Tuning a minibinder against a bacterial SET protein

The surface we looked at was a patch of short strands, loops and a little helix, with many aspartates set beside a few hydrophobic side chains. It belonged to the target, nuclear protein SET from Alphaproteobacteria, whose sequence here may represent a single domain.

Target sequence: MKITIKDSPLHGLGVFAVEDIAAGSTIERCFYLVIDDDDLQSTNRLNDYLFTSPDDPNDYLCVMGCGMVYNHGNPANAEWQIDDDDNRFVRFSALCDIKASTEILHDYGADYWTTRAET

The binder was a 66-residue helical miniprotein.

Starting sequence: NRPPYPPAEEEDLLRRSLRSLLRQARQDGVSEGAVRRAFARARREFSTYYEVRRAVKREIRAKAGR

Here is the predicted structure of the unmutated complex.
């Protein structure tokens, strides 16, 4: 396994590299469920962890594996997208070389790409 | 949360929403054909993205038996 969950100095738990991860390589492929407003009828703790769907602004993704544990950061060293090869998964990938023991952080990059796709 | 989108934006949302509906259906064991037929029917019957999306999601859930 390339990653592990540990206490984060930034916030709560975080995901950390256990080995060097090369830029552009896959960190994790996470199964996910599409969640919609019928599923989210009231505020709950899950709302804080869901991802916004890249295709429908009123859908959310419940990303499994470590998917909802990654912290946000700026600068980020990772990004996510629906996996181009298999849309059953969200793919987290390295934006740069990530040294072992470094916390893996993503940011508005995923949201940025979904809102600016095909300009 | 639900004012209608401008007409041009509405068509773009409908096209993109179909991708999301197809993914949801696959997760629930509902065929692509069933989704595409429901989507086409809903687009003839309803005037807004919200109505079309809701109608198709309702059919997916009914066919999935959940």

All the structures and binding outcomes here were predicted by computer, and none was measured at the bench. In each round, a script made one or two substitutions in the current lead, the best design up to that point, and the result was ranked against that lead. The starting design could not be placed reliably on the target, so we began without knowing what any of its side chains touched.

Round 1. We started with L13F, which put an aromatic ring in place of a leucine in the binder's first helix. The variant ranked lower and was dropped. Its position on the target was uncertain too, so contacts offered no explanation. Phenylalanine is larger and more rigid than leucine, and may simply have been harder to accommodate.

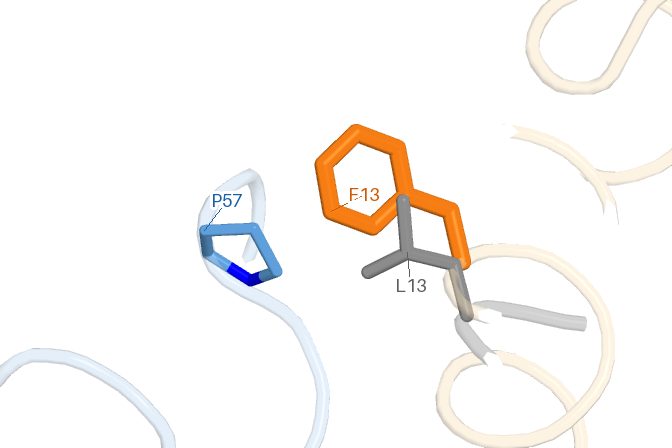
L13F near target P57, with the old side chain in gray, the new one in orange and target residues in blue. The close-ups each come from a single predicted structure, whose polar contacts are dashed; the text goes by what most predictions agree on, which may be fewer bonds.

Round 2. Y5D added an acid to the binder's opening loop, while R23Q removed a positive charge from the first helix. Neither old residue had a known partner. The ranking stayed about level, and we kept the starting design. The complex remained unresolved, and we could not tell whether both changes were harmless or offset each other.

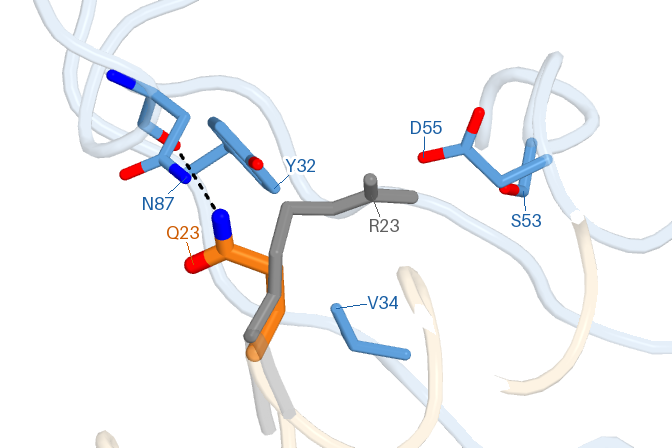
R23Q, shown with target Y32, V34, S53, D55 and N87.

Round 3. Y50M and K57A came together in the third helix, exchanging a tyrosine for a flexible methionine and cutting a lysine back to a methyl group. This pair ranked below the current lead. No dependable binding arrangement emerged. Losing a positive charge could matter against an acidic target, but the missing aromatic ring might equally have been responsible.

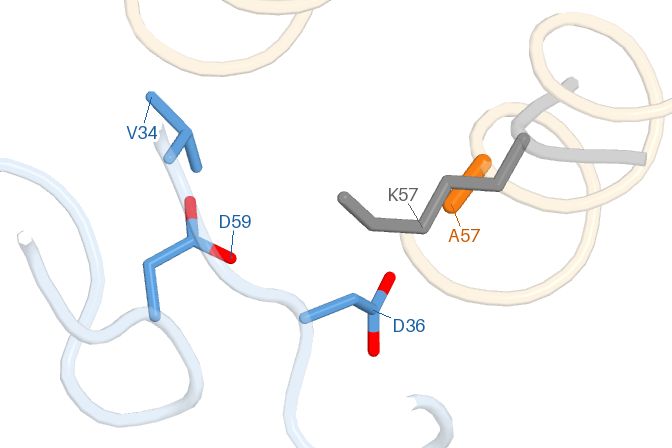
K57A beside target V34, D36 and D59.

Round 4. Also in the third helix, R54I replaced an arginine of unknown role with a branched hydrophobic residue. The design ranked much as before and was not adopted. Its placement was still doubtful, though the result suggested that this particular positive charge was dispensable in the starting design.

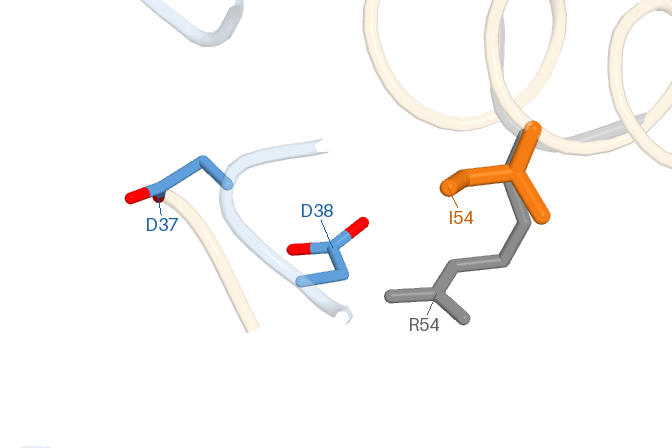
R54I with target D37 and D38.

Round 5. K57E reversed the charge of the third-helix lysine, whose partners were still undefined, and left everything else alone. Down went the ranking. There was no trustworthy structure to inspect, but a glutamate could be repelled by the target's aspartates where a lysine would be attracted.

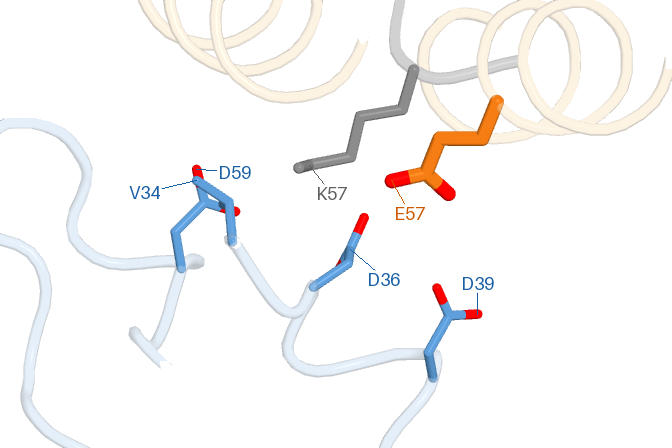
K57E among target V34, D36, D39 and D59.

Round 6. Two arginines gave way to hydrophobic residues, through R23F in the first helix and R61L in the third. The combination ranked lower, again without a settled position on the target. Both substitutions surrendered charge and hydrogen-bond donors, a plausible cost here, although the round could not apportion it between them.

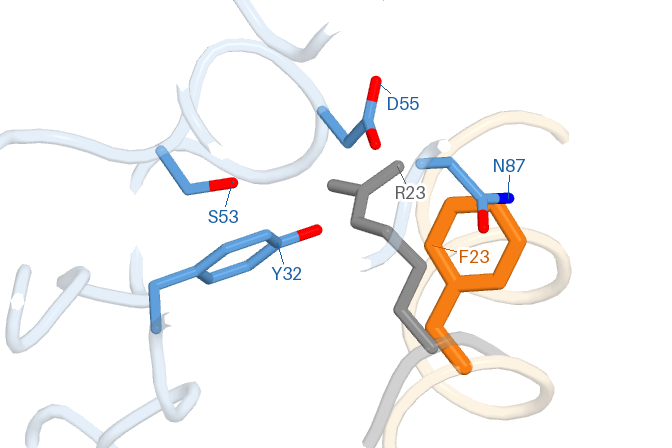
R23F alongside target Y32, S53, D55 and N87.

Round 7. Q27E, late in the first helix, turned a neutral amide with no assigned contacts into a carboxylate of nearly the same shape. The variant ranked beneath the current lead. Its docking stayed uncertain, so we had only chemistry to go on: glutamate cannot donate hydrogen bonds as glutamine does, and it adds negative charge.

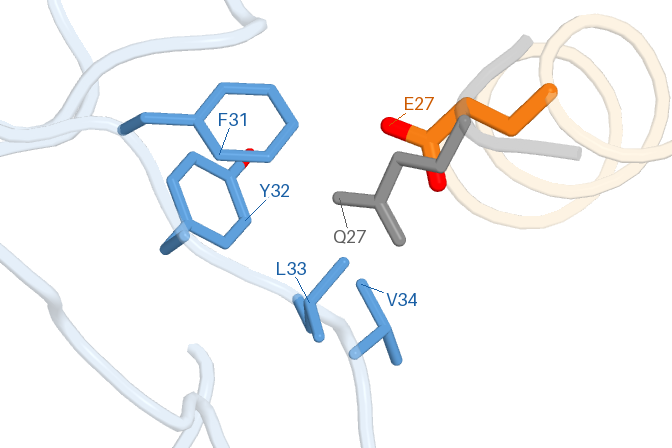
Q27E next to target F31, Y32, L33 and V34.

Round 8. R16K kept a positive charge in the first helix while shortening the side chain that carried it. A lower ranking followed, and the model still could not place the binder. Since the charge was unchanged, arginine's reach or its flat, donor-rich guanidinium group may have been what counted.

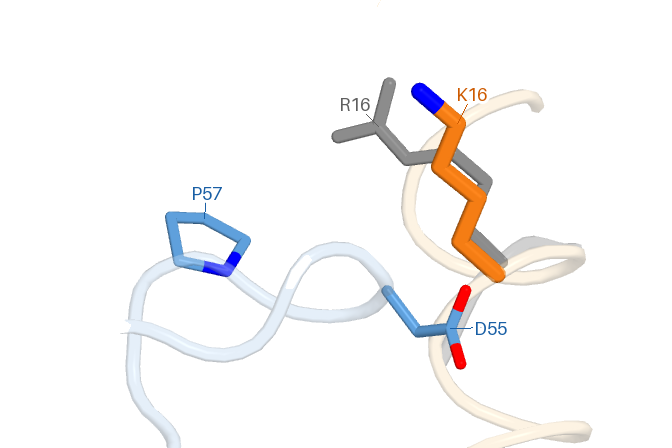
R16K near target D55 and P57.

Round 9. R16H and K57H put histidines in the first and third helices, replacing two long basic residues whose contacts remained unknown. This design ranked lower as well, with no clear binding geometry. Histidine is shorter and mostly uncharged at neutral pH, so it may have been a poor stand-in at either position or both.

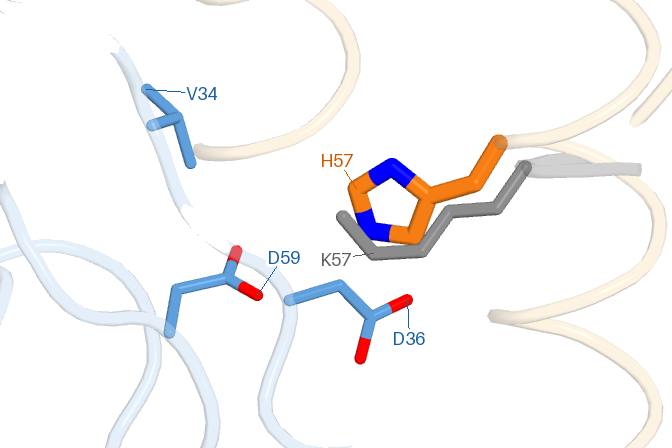
K57H with target V34, D36 and D59.

Round 10. K57L gave the same third-helix position a neutral, helix-friendly leucine. It ranked below the starting design and produced no credible complex. Glutamate and leucine had now each lost ground as single changes, which suggested that the lysine's positive charge was useful. The paired results with alanine and histidine fitted that reading.

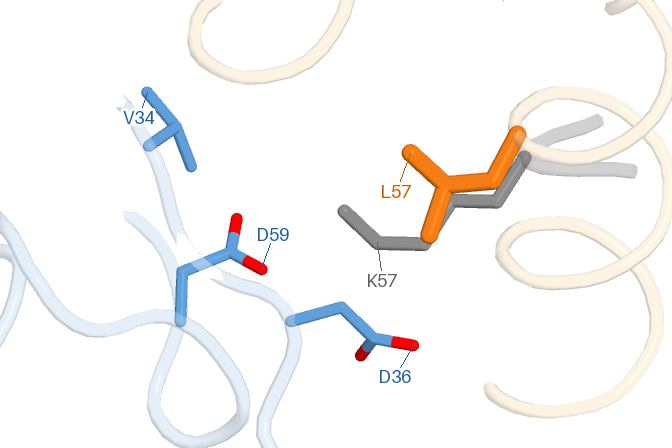
K57L, drawn with target V34, D36 and D59.

Round 11. Y49F removed a hydroxyl from the third helix, and R53K swapped arginine for lysine one turn along. We had no established contacts for either original residue. Together they ranked lower, and the placement remained ambiguous. Both changes reduced the options for hydrogen bonding, but neither could be singled out as the cause.

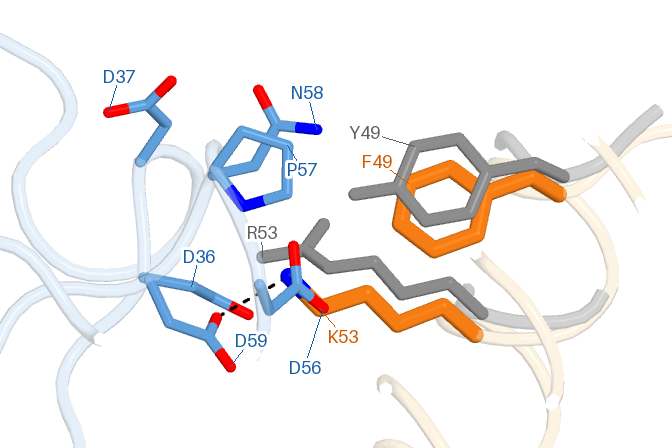
R53K and Y49F with target D36, D37, D56, P57, N58 and D59.

Round 12. R26E reversed a charge toward the end of the first helix, where the arginine's partners were undetermined. The ranking hardly moved, and the current lead stayed. Although the complex was still poorly defined, the contrast with K57E suggested that the location of a charge mattered more than the binder's total charge.

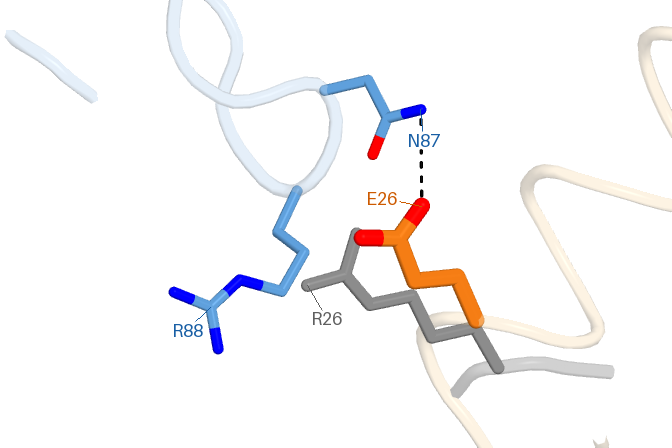
R26E beside target N87 and R88.

Round 13. R16L and Q27L placed leucines at two polar positions in the first helix. The result ranked lower and could not be docked with any certainty. Leucine's side chain forms no hydrogen bonds, which might explain the loss. Earlier single changes had shown both positions to be sensitive, so either could have contributed.

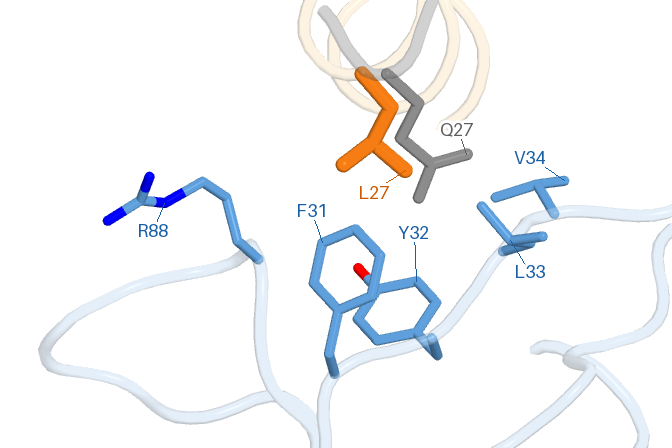
Q27L near target F31, Y32, L33, V34 and R88.

Round 14. P6S replaced a rigid proline in the opening loop, with no known target partner, by a small polar residue. The two designs ranked about equally, so the proline stayed. The serine made no lasting contact with the target, consistent with a position that had little influence on predicted binding.

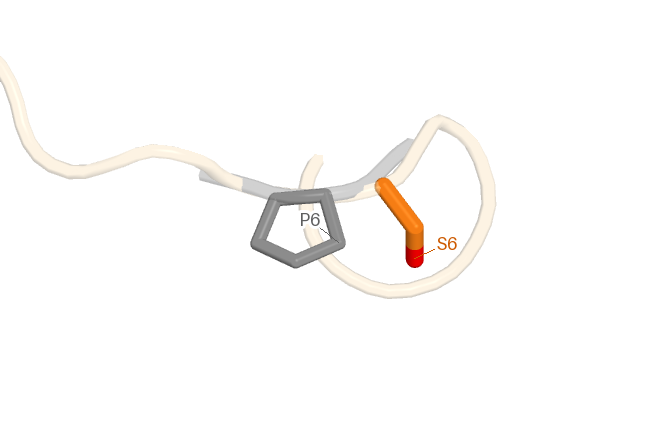
P6S, with no target residue close enough to be drawn.

Round 15. N1D changed the binder's first residue from an amide to an acid; the asparagine's surroundings had been uncertain. This variant ranked higher and became the current lead. The model now gave an interpretable complex, yet the new aspartate held no persistent contact with the target. The contacts did not explain the gain, which may have come indirectly from the behavior of the loop.

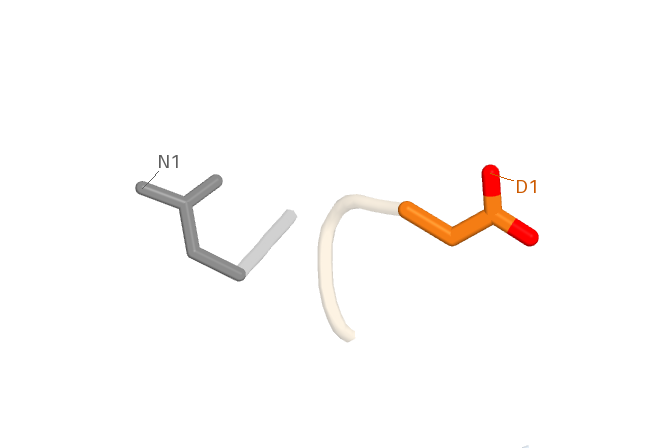
N1D, with the old binder laid onto the new pose and no target residue near enough to draw.

Round 16. With N1D in place, A8E introduced a glutamate near the start of the first helix, where the alanine had no regular contact with the target. The ranking rose, and A8E was carried forward too. The glutamate also stayed out of the interface. Acidic residues often stabilize the amino end of a helix by complementing its dipole, so an effect on the binder's own fold was one possible reason.

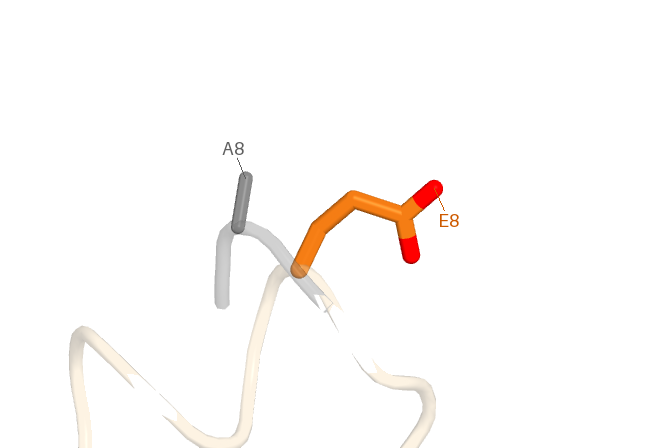
A8E, with no target residue within drawing range.

Round 17. R19E reversed the charge of a first-helix arginine that formed a salt bridge with target D55. The design ranked far lower and was discarded. The model could no longer position the binder reliably at all. Most likely, turning an attraction to D55 into a repulsion had undone an important anchor.

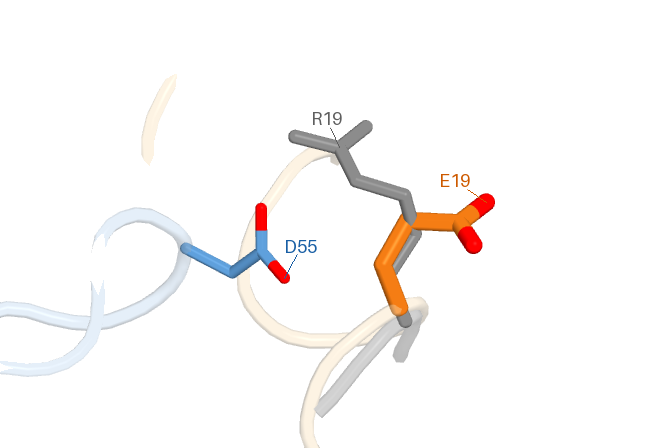
R19E and target D55.

Round 18. L21S in the first helix and R54A in the third both put in smaller side chains, at positions that made no sustained contact with the target. The pair ranked far higher and joined N1D and A8E in the current lead. Neither new residue engaged the target, but contacts shifted elsewhere. Binder Q24 gained a hydrogen bond to target D36, binder R53 a salt bridge to target D37, and binder R61 came to rest against target D38. Meanwhile, binder R26 lost its hydrogen bond to target N87, and binder K57 its salt bridge to target D36. The helices may have settled into a better fit, though we could not credit either substitution alone.

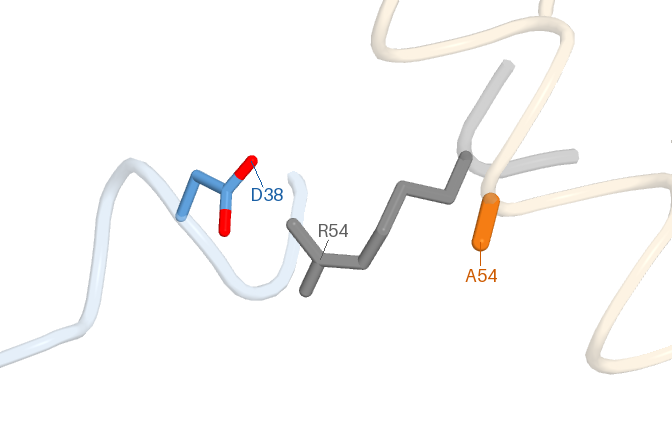
R54A near target D38.

Round 19. R53T put a short threonine in the third helix. The arginine it replaced formed salt bridges with target D37, D56 and D59, and both lay against target N58 and hydrogen-bonded to its backbone. The variant ranked far below the current lead and was set aside. Threonine only grazed target D56, while binder R26 regained its hydrogen bond to target N87. That bond evidently could not make up for losing a side chain with the length and charge to tie the acidic cluster together.

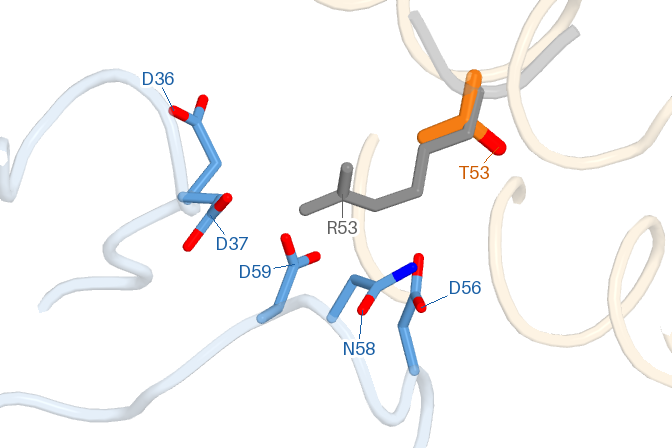
R53T with target D36, D37, D56, N58 and D59.

The best design overall was therefore the one from round 18, carrying N1D, A8E, L21S and R54A. It ranked far higher than the start, and its interface was predicted with confidence. None of its substitutions made a steady target contact when introduced, so they seem to have helped residues that were already there.

Final sequence: DRPPYPPEEEEDLLRRSLRSSLRQARQDGVSEGAVRRAFARARREFSTYYEVRAAVKREIRAKAGR

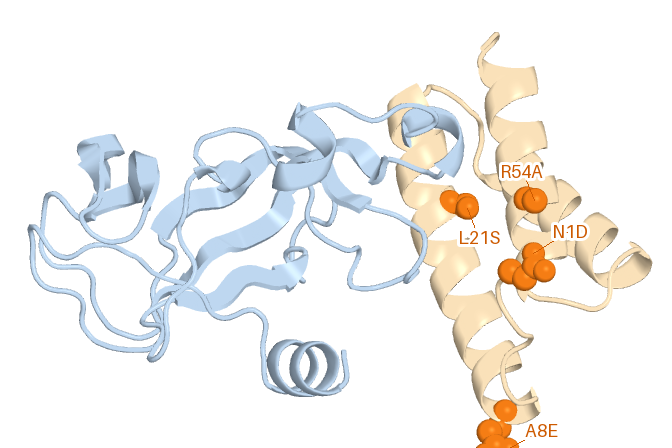
The whole final complex, with the target in pale blue, the binder in pale orange and side chains that differ from the start as orange spheres.

So what did this target want? Above all, the predictions favored long, positive side chains facing its aspartates. The strongest evidence was for binder R53, reaching target D37, D56 and D59, and binder R19, paired with target D55. Binder R16 hydrogen-bonded to the backbone of target D55, and even lysine was a poorer choice there. Binder K57, bridging to target D59, outranked every variant that replaced it. The final model also paired binder R2 with target D37, binder R23 with target D55, binder R61 with target D36, D38 and D39, and binder R66 with target D39, although these were never tested singly.

Around those charges, the model favored neutral hydrogen-bonding groups and modest hydrophobic packing. Binder Q27 bonded to the backbone of target Y32 and V34, whose carbonyls would suit an amide better than an acid. Binder S17, S20 and Q24 bonded to target D56, D59 and D36 respectively, binder Y49 bonded to target D56 and N58, and binder L13 rested on target P57.

The predictions argued against acids at binder positions 19, 27 and 57, a short side chain at 53, leucine at 57 and phenylalanine at 13. Positive charge was not favored everywhere: binder R26 sat close to the like-charged target R88, and reversing it had made little difference in the starting design. Away from the contacts, the predictions favored acids at binder positions 1 and 8, and small residues at 21 and 54 taken together.